The target is a DUF4242 domain-containing protein from a Dehalococcoidia bacterium, possibly just one domain of it: MPLYRIRRDVGEISQEDLDAASFRAIVCAPQFPGLKWVRSYWDRFGGRLDCIYEAVNAEQLEEHARVSRIPCDEVSEVTEMLPDTYLHG

The starting binder is a nanobody of 113 residues: QVQLQESGGGLVQAGGSLRLSCAASGNTSSIKMMGWYRQAPGKEREFVAAIKRSGSPFYADSVKGRFTISRDNAKNTVYLQMNSLKPEDTAVYYCASAPDAYWGQGTQVTVSS

Here is the predicted structure of the unmutated complex.
């Protein structure tokens, strides 16, 4: 399953609004087969979320964001790199 | 697995009140948030309110001050107290849980003018 990074420009967002957005993202996800929230990074001072998802394609993530009513400012396909991939056993 | 069962829907006059319940069963220890969506005829589903296991609630702007969400952890049940009801509150109300997303079957609320 392809992996994507979503940039969400959220600005100055309260914890209450972030919790509400997270709830919406979670409960709307089942209508998108193959879509899976992996993790997110919240840059509080920069007013940005970077969300990592598995999805069939970028269009699926754009529609999930529309249905969930959350920002979706950039979607990029990415490849995960882990230190353990480079260790010798 | 979690099952969610709504109850308490019905017909009520504008200005009236109604209390919805959503009982969770199954692996309820995994539930961190529970809440409500609603869907009026011809409209998309919209978020109404949700509450964390800690008891911290959050609301859509359209219902703040009129609706109150609460929870009884011993019964694994959340309640939506709906006061000052308006005809535009008419919808099927759905319970939902997170982080493992489960939905109930919905309960009809009809507010007559």
């Amino acid at each position: 399953m392809p992996l994507y990074r979503i940039r969400r420009d959220v600005g100055e967002i309260s914890q209450e609004d972030l919790d509400a957005a997270s709830f919406r993202a979670i409960v709307c996800a089942p209508q998108f087969p193959g879509l899976k929230w992996v993790r997110s990074y919240w840059d509080r001072f920069g007013g940005r979320l970077d969300c990592i998802y598995e999805a069939v394609n970028a269009e699926q993530l754009e529609e999930h964001a529309r249905v969930s009513r959350i920002p979706c400012d950039e979607v990029s396909e990415v490849t995960e790199m882990l230190p353990d991939t480079y260790l010798h056993g | 697995q979690v099952q969610l069962q709504e109850s308490g829907g019905g017909l009520v006059q504008a200005g009236g009140s109604l209390r919805l319940s959503c009982a969770a069963s199954g692996n309820t220890s995994s539930i961190k948030m529970m809440g409500w969506y609603r869907q009026a005829p011809g409209k998309e589903r919209e978020f109404v309110a949700a509450i964390k296991r800690s008891g911290s609630p959050f609301y859509a702007d359209s219902v703040k001050g009129r609706f109150t969400i609460s929870r009884d952890n011993a019964k694994n049940t959340v309640y939506l107290q709906m006061n000052s009801l308006k005809p535009e509150d008419t919808a099927v109300y759905y319970c939902a849980s997170a982080p493992d997303a489960y939905w109930g079957q919905g309960t009809q609320v009809t507010v007559s003018s």

The site is mostly helical. It runs from the target's acidic Glu16, Asp17 and Asp19, through Ala20, Phe23 and Arg24, to the nonpolar Ile26, Val27 and Pro30, with Arg69 on a loop. The nanobody meets it with both its framework and its binding loops, CDR1 to CDR3. Residues are numbered sequentially along each chain, without an antibody numbering scheme. All structures are computed, and every verdict on binding is a prediction from a modeled interface, not a measurement.

The first swap, phenylalanine 58 to glutamate in CDR2, sharply reduces predicted binding relative to the starting design. The binder's ring lies against the target's Glu16, Asp19, Ala20 and Phe23, whereas the glutamate variant finds no reliable binding position. The swap probably costs twice, removing a broad nonpolar surface and bringing negative charge to an acidic patch.

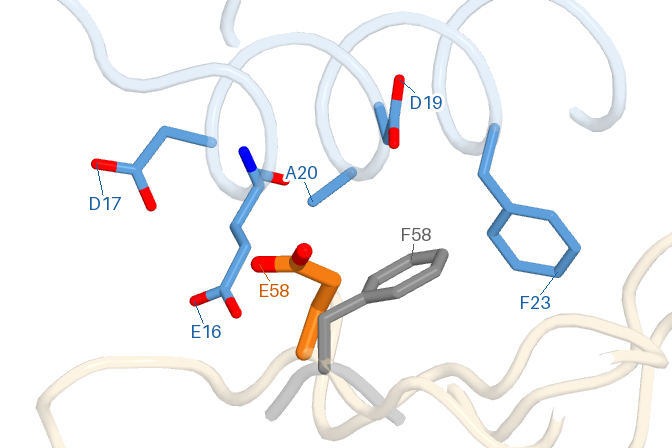
Phenylalanine 58 to glutamate near the target's Glu16, Asp19 and Phe23, with the old side chain gray, the new one orange and target residues blue. The close-ups each come from a single predicted structure, whose polar contacts are dashed; the text goes by what most predictions agree on, which may be fewer bonds.

In the model, tyrosine 59 to arginine, also in CDR2, leaves the binder better at binding. The tyrosine has no lasting contact with the target, while the arginine makes a backbone hydrogen bond to the target's Glu16. Elsewhere, the binder's Phe47 gains contact with the target's Ala20, though its Asp61 comes near the like-charged target Asp17. A positive side chain plausibly suits this acidic end of the site. Arg59 is carried forward.

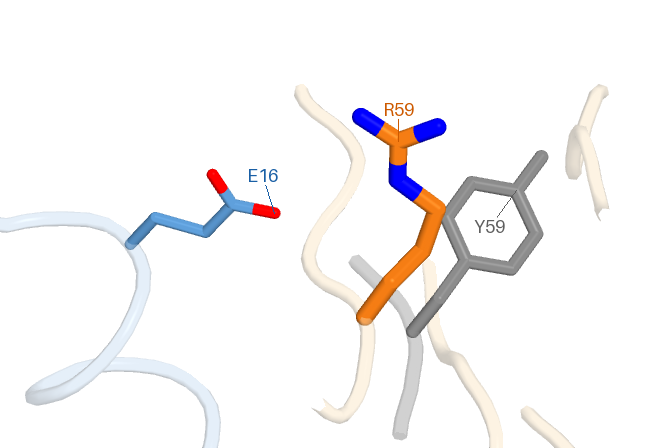
Tyrosine 59 to arginine, with the target's Glu16.

The lysine 52 to histidine variant, another CDR2 change, is predicted to bind far less strongly than the best design so far. Lysine rests against the target's Asp19 and forms a salt bridge with it. Histidine, shorter and mostly uncharged, holds no consistent contact, which likely explains the loss.

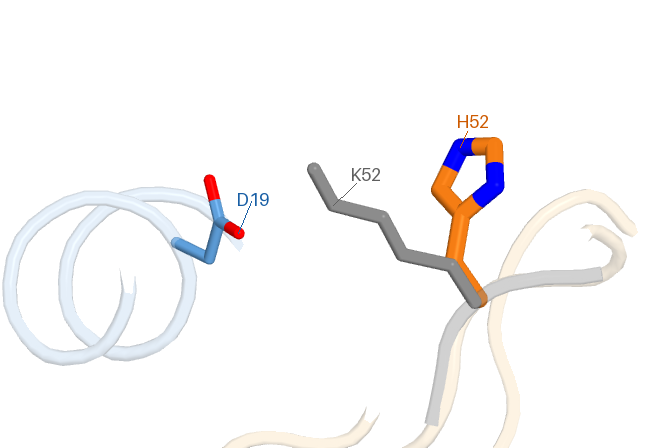
Lysine 52 to histidine, with the target's Asp19.

Swapping methionine 34 to phenylalanine in CDR1 weakens predicted binding. Both side chains only graze the target's Phe23, so the contacts do not explain the result. This position usually points into a nanobody's core, where a ring may fit poorly.

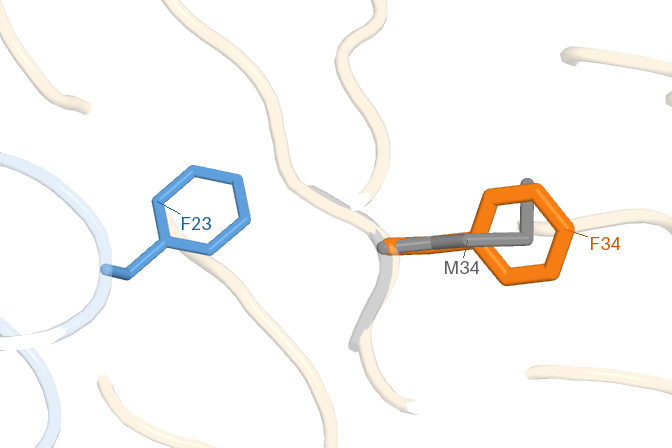
Methionine 34 to phenylalanine, with the target's Phe23.

Next door, glycine 35 to asparagine is computed to be strongly unfavorable. The glycine just brushes the target's Phe23, and with asparagine the model cannot place the binder with confidence. Having no side chain may be what leaves room for the target's ring.

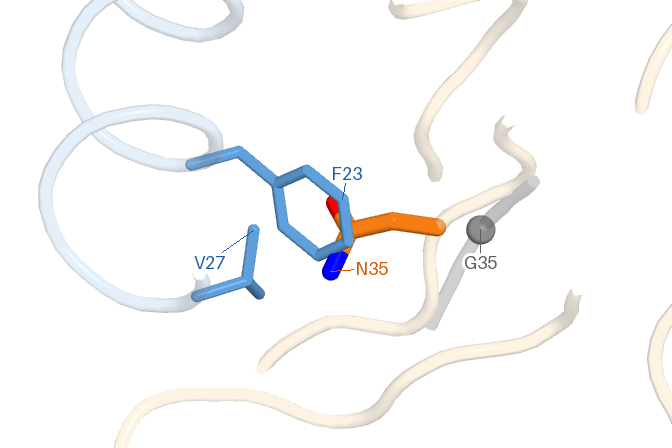
Glycine 35 to asparagine, laid onto the earlier design's pose, with the target's Phe23 and Val27.

The predicted effect of alanine 98 to valine, in CDR3, is neutral. Both residues touch the target's Phe23 and Ile26, so the extra methyl groups seem to fit without adding anything. Ala98 stays.

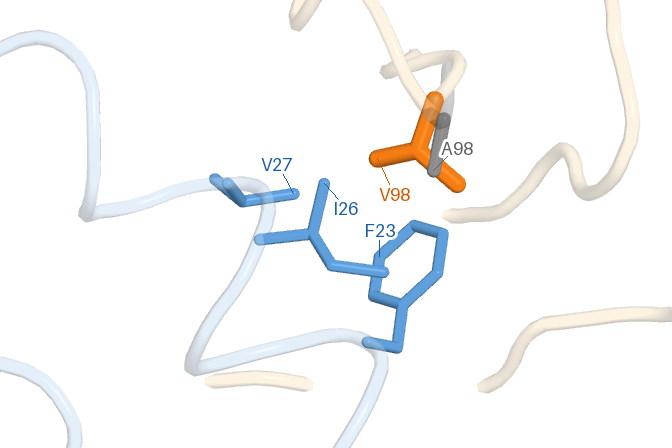
Alanine 98 to valine, with the target's Phe23, Ile26 and Val27.

Alanine 98 to glycine appears to leave the modeled binder worse at binding. Contact with the target's Phe23 disappears, and Ile26 is only skimmed. Taken with the valine result, this suggests that a small nonpolar side chain is useful here and one methyl group is enough.

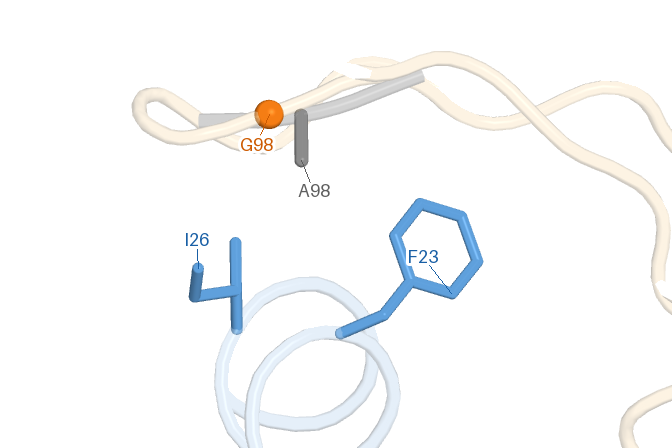
Alanine 98 to glycine, with the target's Phe23 and Ile26.

The alanine 96 to tyrosine variant, also in CDR3, is expected to bind much more weakly than the best design so far. Alanine sits against the target's Phe23 and Val27, while tyrosine yields no dependable model of the complex. Its large, rigid ring probably cannot fit there.

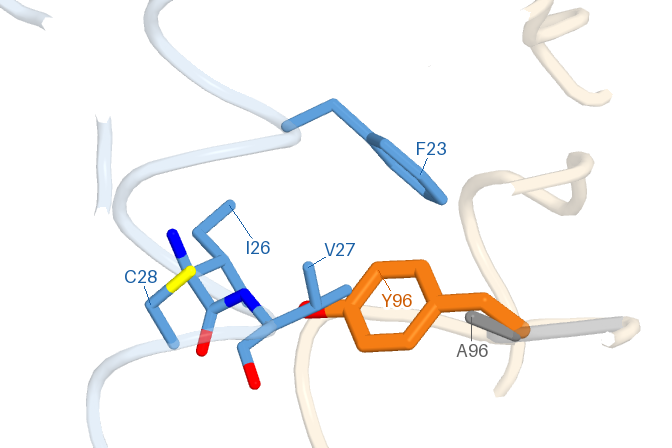
Alanine 96 to tyrosine, laid onto the earlier design's pose, with the target's Phe23, Ile26 and Val27.

Swapping alanine 96 to leucine strengthens predicted binding. Leucine touches the same target residues, Phe23 and Val27, and presumably fills the space beside them more completely. The gain comes even though the binder's Ala98 loses contact with the target's Ile26, and its Trp103 with the target's Val27. Leu96 joins Arg59 in the best design so far.

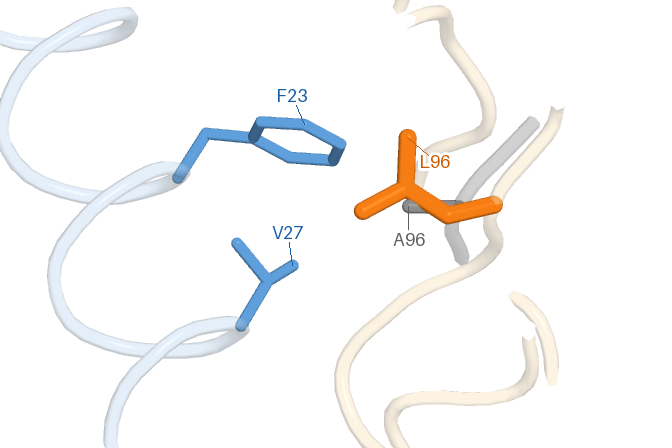
Alanine 96 to leucine, with the target's Phe23 and Val27.

Back in CDR2, phenylalanine 58 to valine is highly unfavorable in the model. Valine still touches the target's Glu16 and Ala20 but no longer reaches Asp19 or Phe23. The binder's Arg59 also loses a salt bridge it has been making with the target's Glu16, and its Leu96 loses contact with Phe23. Being nonpolar seems insufficient at this position without some length.

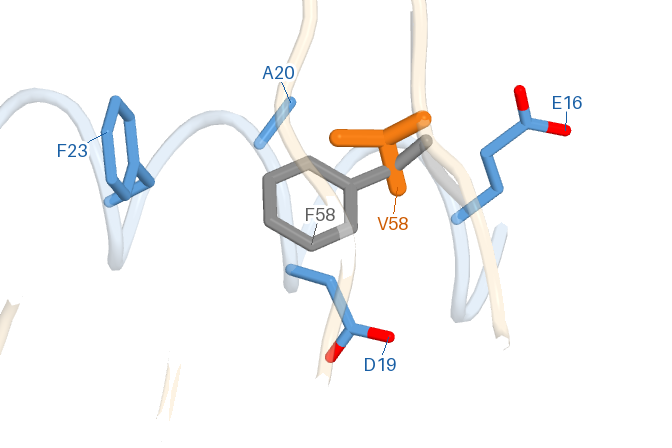
Phenylalanine 58 to valine, with the target's Glu16, Asp19, Ala20 and Phe23.

The effect of methionine 33 to glutamate, in CDR1, is a reduction in predicted binding. Either side chain lies against the target's Phe23, so the likely difference is chemical: a carboxylate gives up favorable contact with water to sit beside a nonpolar ring.

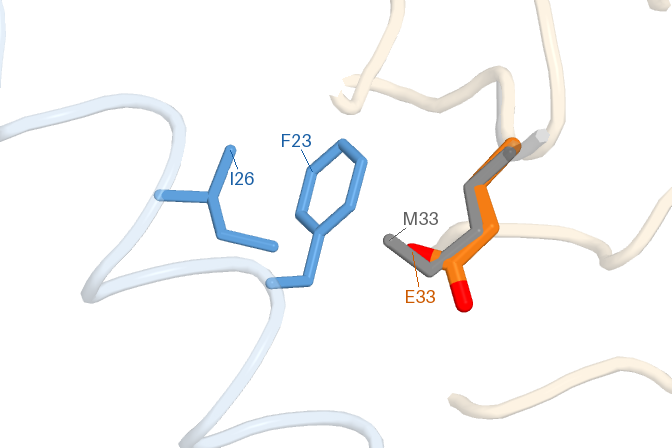
Methionine 33 to glutamate, with the target's Phe23 and Ile26.

In the model, alanine 101 to valine in CDR3 makes for a better binder. Alanine touches the target's Val27 and Pro30, and valine touches Ile26 and Pro30. The binder's Trp103 regains the target's Val27, while its Glu44 loses a salt bridge to the target's Arg66. Fuller coverage of the nonpolar patch seems to outweigh that loss. Val101 is kept alongside Arg59 and Leu96.

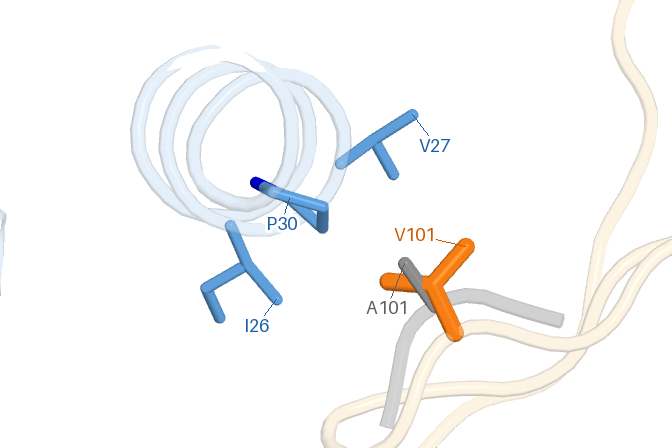
Alanine 101 to valine, with the target's Ile26, Val27 and Pro30.

The phenylalanine 58 to methionine variant is predicted to bind about as strongly as the best design so far. Methionine keeps only the target's Asp19 and Ala20 from the ring's contacts, yet its long nonpolar chain apparently serves where valine and glutamate do not. Phe58 remains.

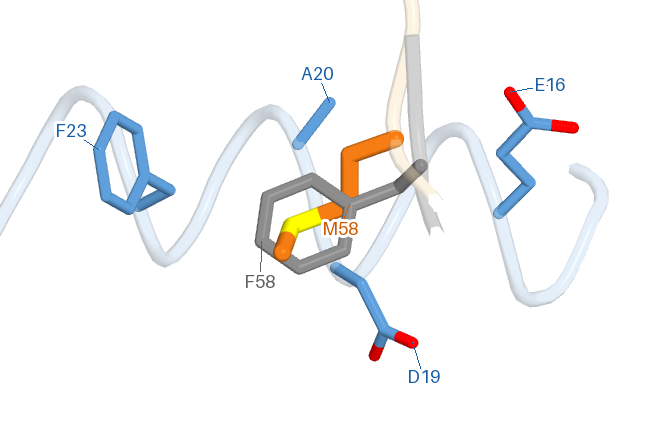
Phenylalanine 58 to methionine, with the target's Glu16, Asp19, Ala20 and Phe23.

Swapping leucine 96 to methionine greatly weakens predicted binding. Both touch the target's Phe23 and Val27, so the contacts alone give no explanation. Leucine's compact, branched shape may fit better than a longer, more flexible chain.

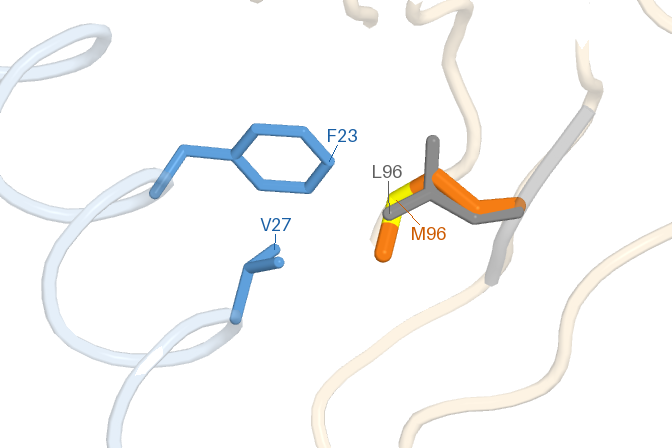
Leucine 96 to methionine, with the target's Phe23 and Val27.

Proline 99 to aspartate, in CDR3, is computed to be very unfavorable. Proline only grazes the target's Ile26, and aspartate makes no stable contact. The binder's Leu96 loses the target's Phe23, and its Val101 shifts from Ile26 to Val27, although its Glu44 recovers the salt bridge with the target's Arg66. Proline may be holding the loop in shape, and a charge may also be unwelcome near this nonpolar patch.

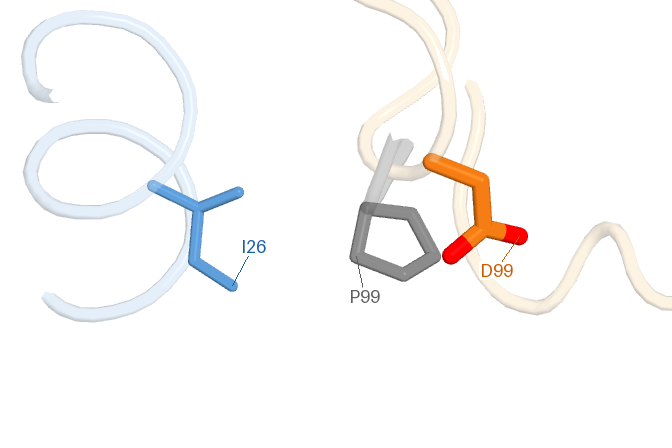
Proline 99 to aspartate, with the target's Ile26.

The predicted effect of lysine 52 to asparagine is a reduction in binding. Like histidine, asparagine loses both the packing and the salt bridge with the target's Asp19. The two variants together point to a need for lysine's reach and positive charge.

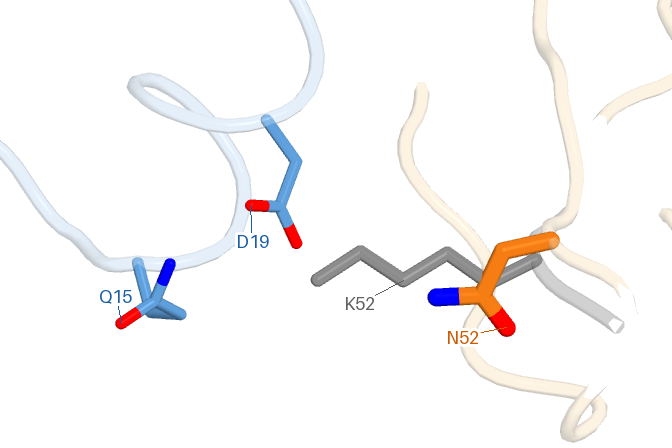
Lysine 52 to asparagine, with the target's Gln15 and Asp19.

Leucine 96 to phenylalanine appears to leave the modeled binder far worse at binding. The ring still touches the target's Phe23 and Val27, but the interface rearranges. The binder's Tyr37 gains a hydrogen bond to the backbone of the target's Phe23, and its Glu44 touches the target's Arg69. Against that, the binder's Lys52 loses the target's Asp19 entirely, its Phe47 loses Arg24, and its Asp61 approaches the like-charged Glu16. As with tyrosine, a ring seems too bulky here, perhaps pushing the binder out of position.

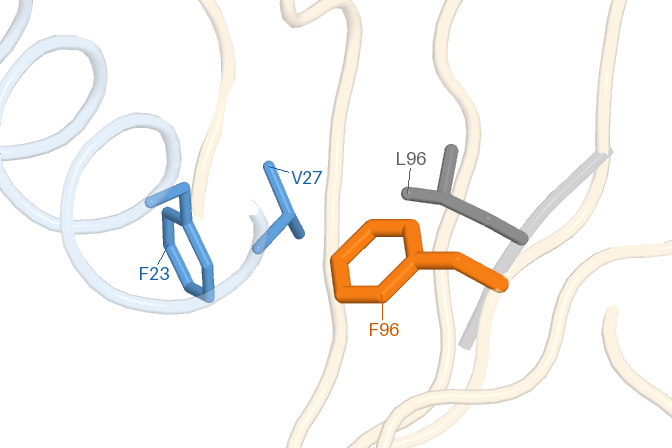
Leucine 96 to phenylalanine, with the target's Phe23 and Val27.

The methionine 33 to phenylalanine variant is expected to bind about as well as the best design so far. The ring takes over the contact with the target's Phe23, while the binder's Ala98 loses Phe23 and its Val101 loses the target's Ile26. Any benefit from the ring may be offset by those losses, and Met33 stays.

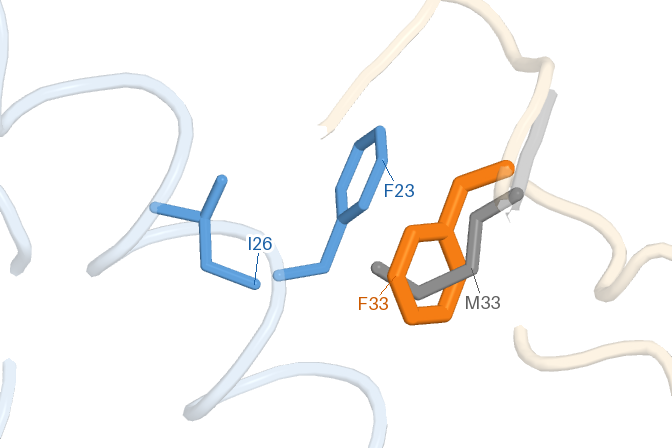
Methionine 33 to phenylalanine, with the target's Phe23 and Ile26.

Swapping methionine 33 to tyrosine leaves predicted binding essentially as it is. Tyrosine also meets the target's Phe23, with the same losses at the binder's Ala98 and Val101, and the binder's Glu44 gives up a salt bridge with the target's Arg69. The position seems to accept various large, uncharged side chains, so Met33 is again retained.

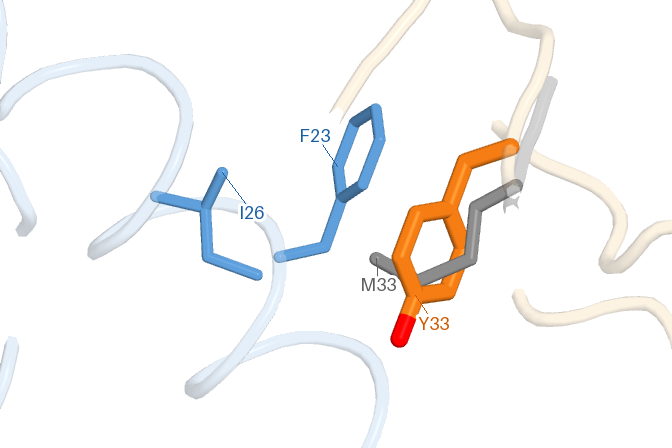
Methionine 33 to tyrosine, with the target's Phe23 and Ile26.

The best design overall carries tyrosine 59 to arginine, alanine 96 to leucine and alanine 101 to valine. It is predicted to bind far better than the starting design, and its interface is modeled with confidence. Its sequence is: QVQLQESGGGLVQAGGSLRLSCAASGNTSSIKMMGWYRQAPGKEREFVAAIKRSGSPFRADSVKGRFTISRDNAKNTVYLQMNSLKPEDTAVYYCLSAPDVYWGQGTQVTVSS

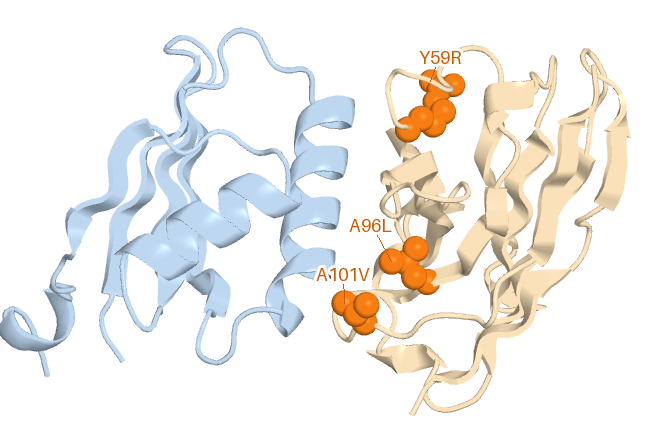
The final complex, with the target pale blue, the binder pale orange and the side chains that differ from the start as orange spheres.

The predictions favor a binder that encloses the target's Phe23 in closely fitted, largely nonpolar side chains, here Met33, Tyr37, Phe47, Ala50, Phe58, Leu96 and Ala98. Position 96 is selective, with leucine preferred to alanine, methionine and aromatic rings. Position 58 favors phenylalanine or methionine, position 33 accepts methionine or an aromatic ring, and position 98 takes alanine or valine. Further along, the binder's Val101 covers the target's Ile26 and Pro30, and its Trp103 covers Val27.

At the acidic end, the predictions favor long, positive side chains: the binder's Lys52 for the target's Asp19 and its Arg59 for Glu16, with its Lys64 also pairing with Asp17. They argue against acidic residues at binder positions 33, 58 and 99, and against shrinking 58 to valine or 98 to glycine. They also favor leaving the binder's Met34, Gly35 and Pro99 in place, since the swaps tried there all lower predicted binding even though these residues hardly touch the target.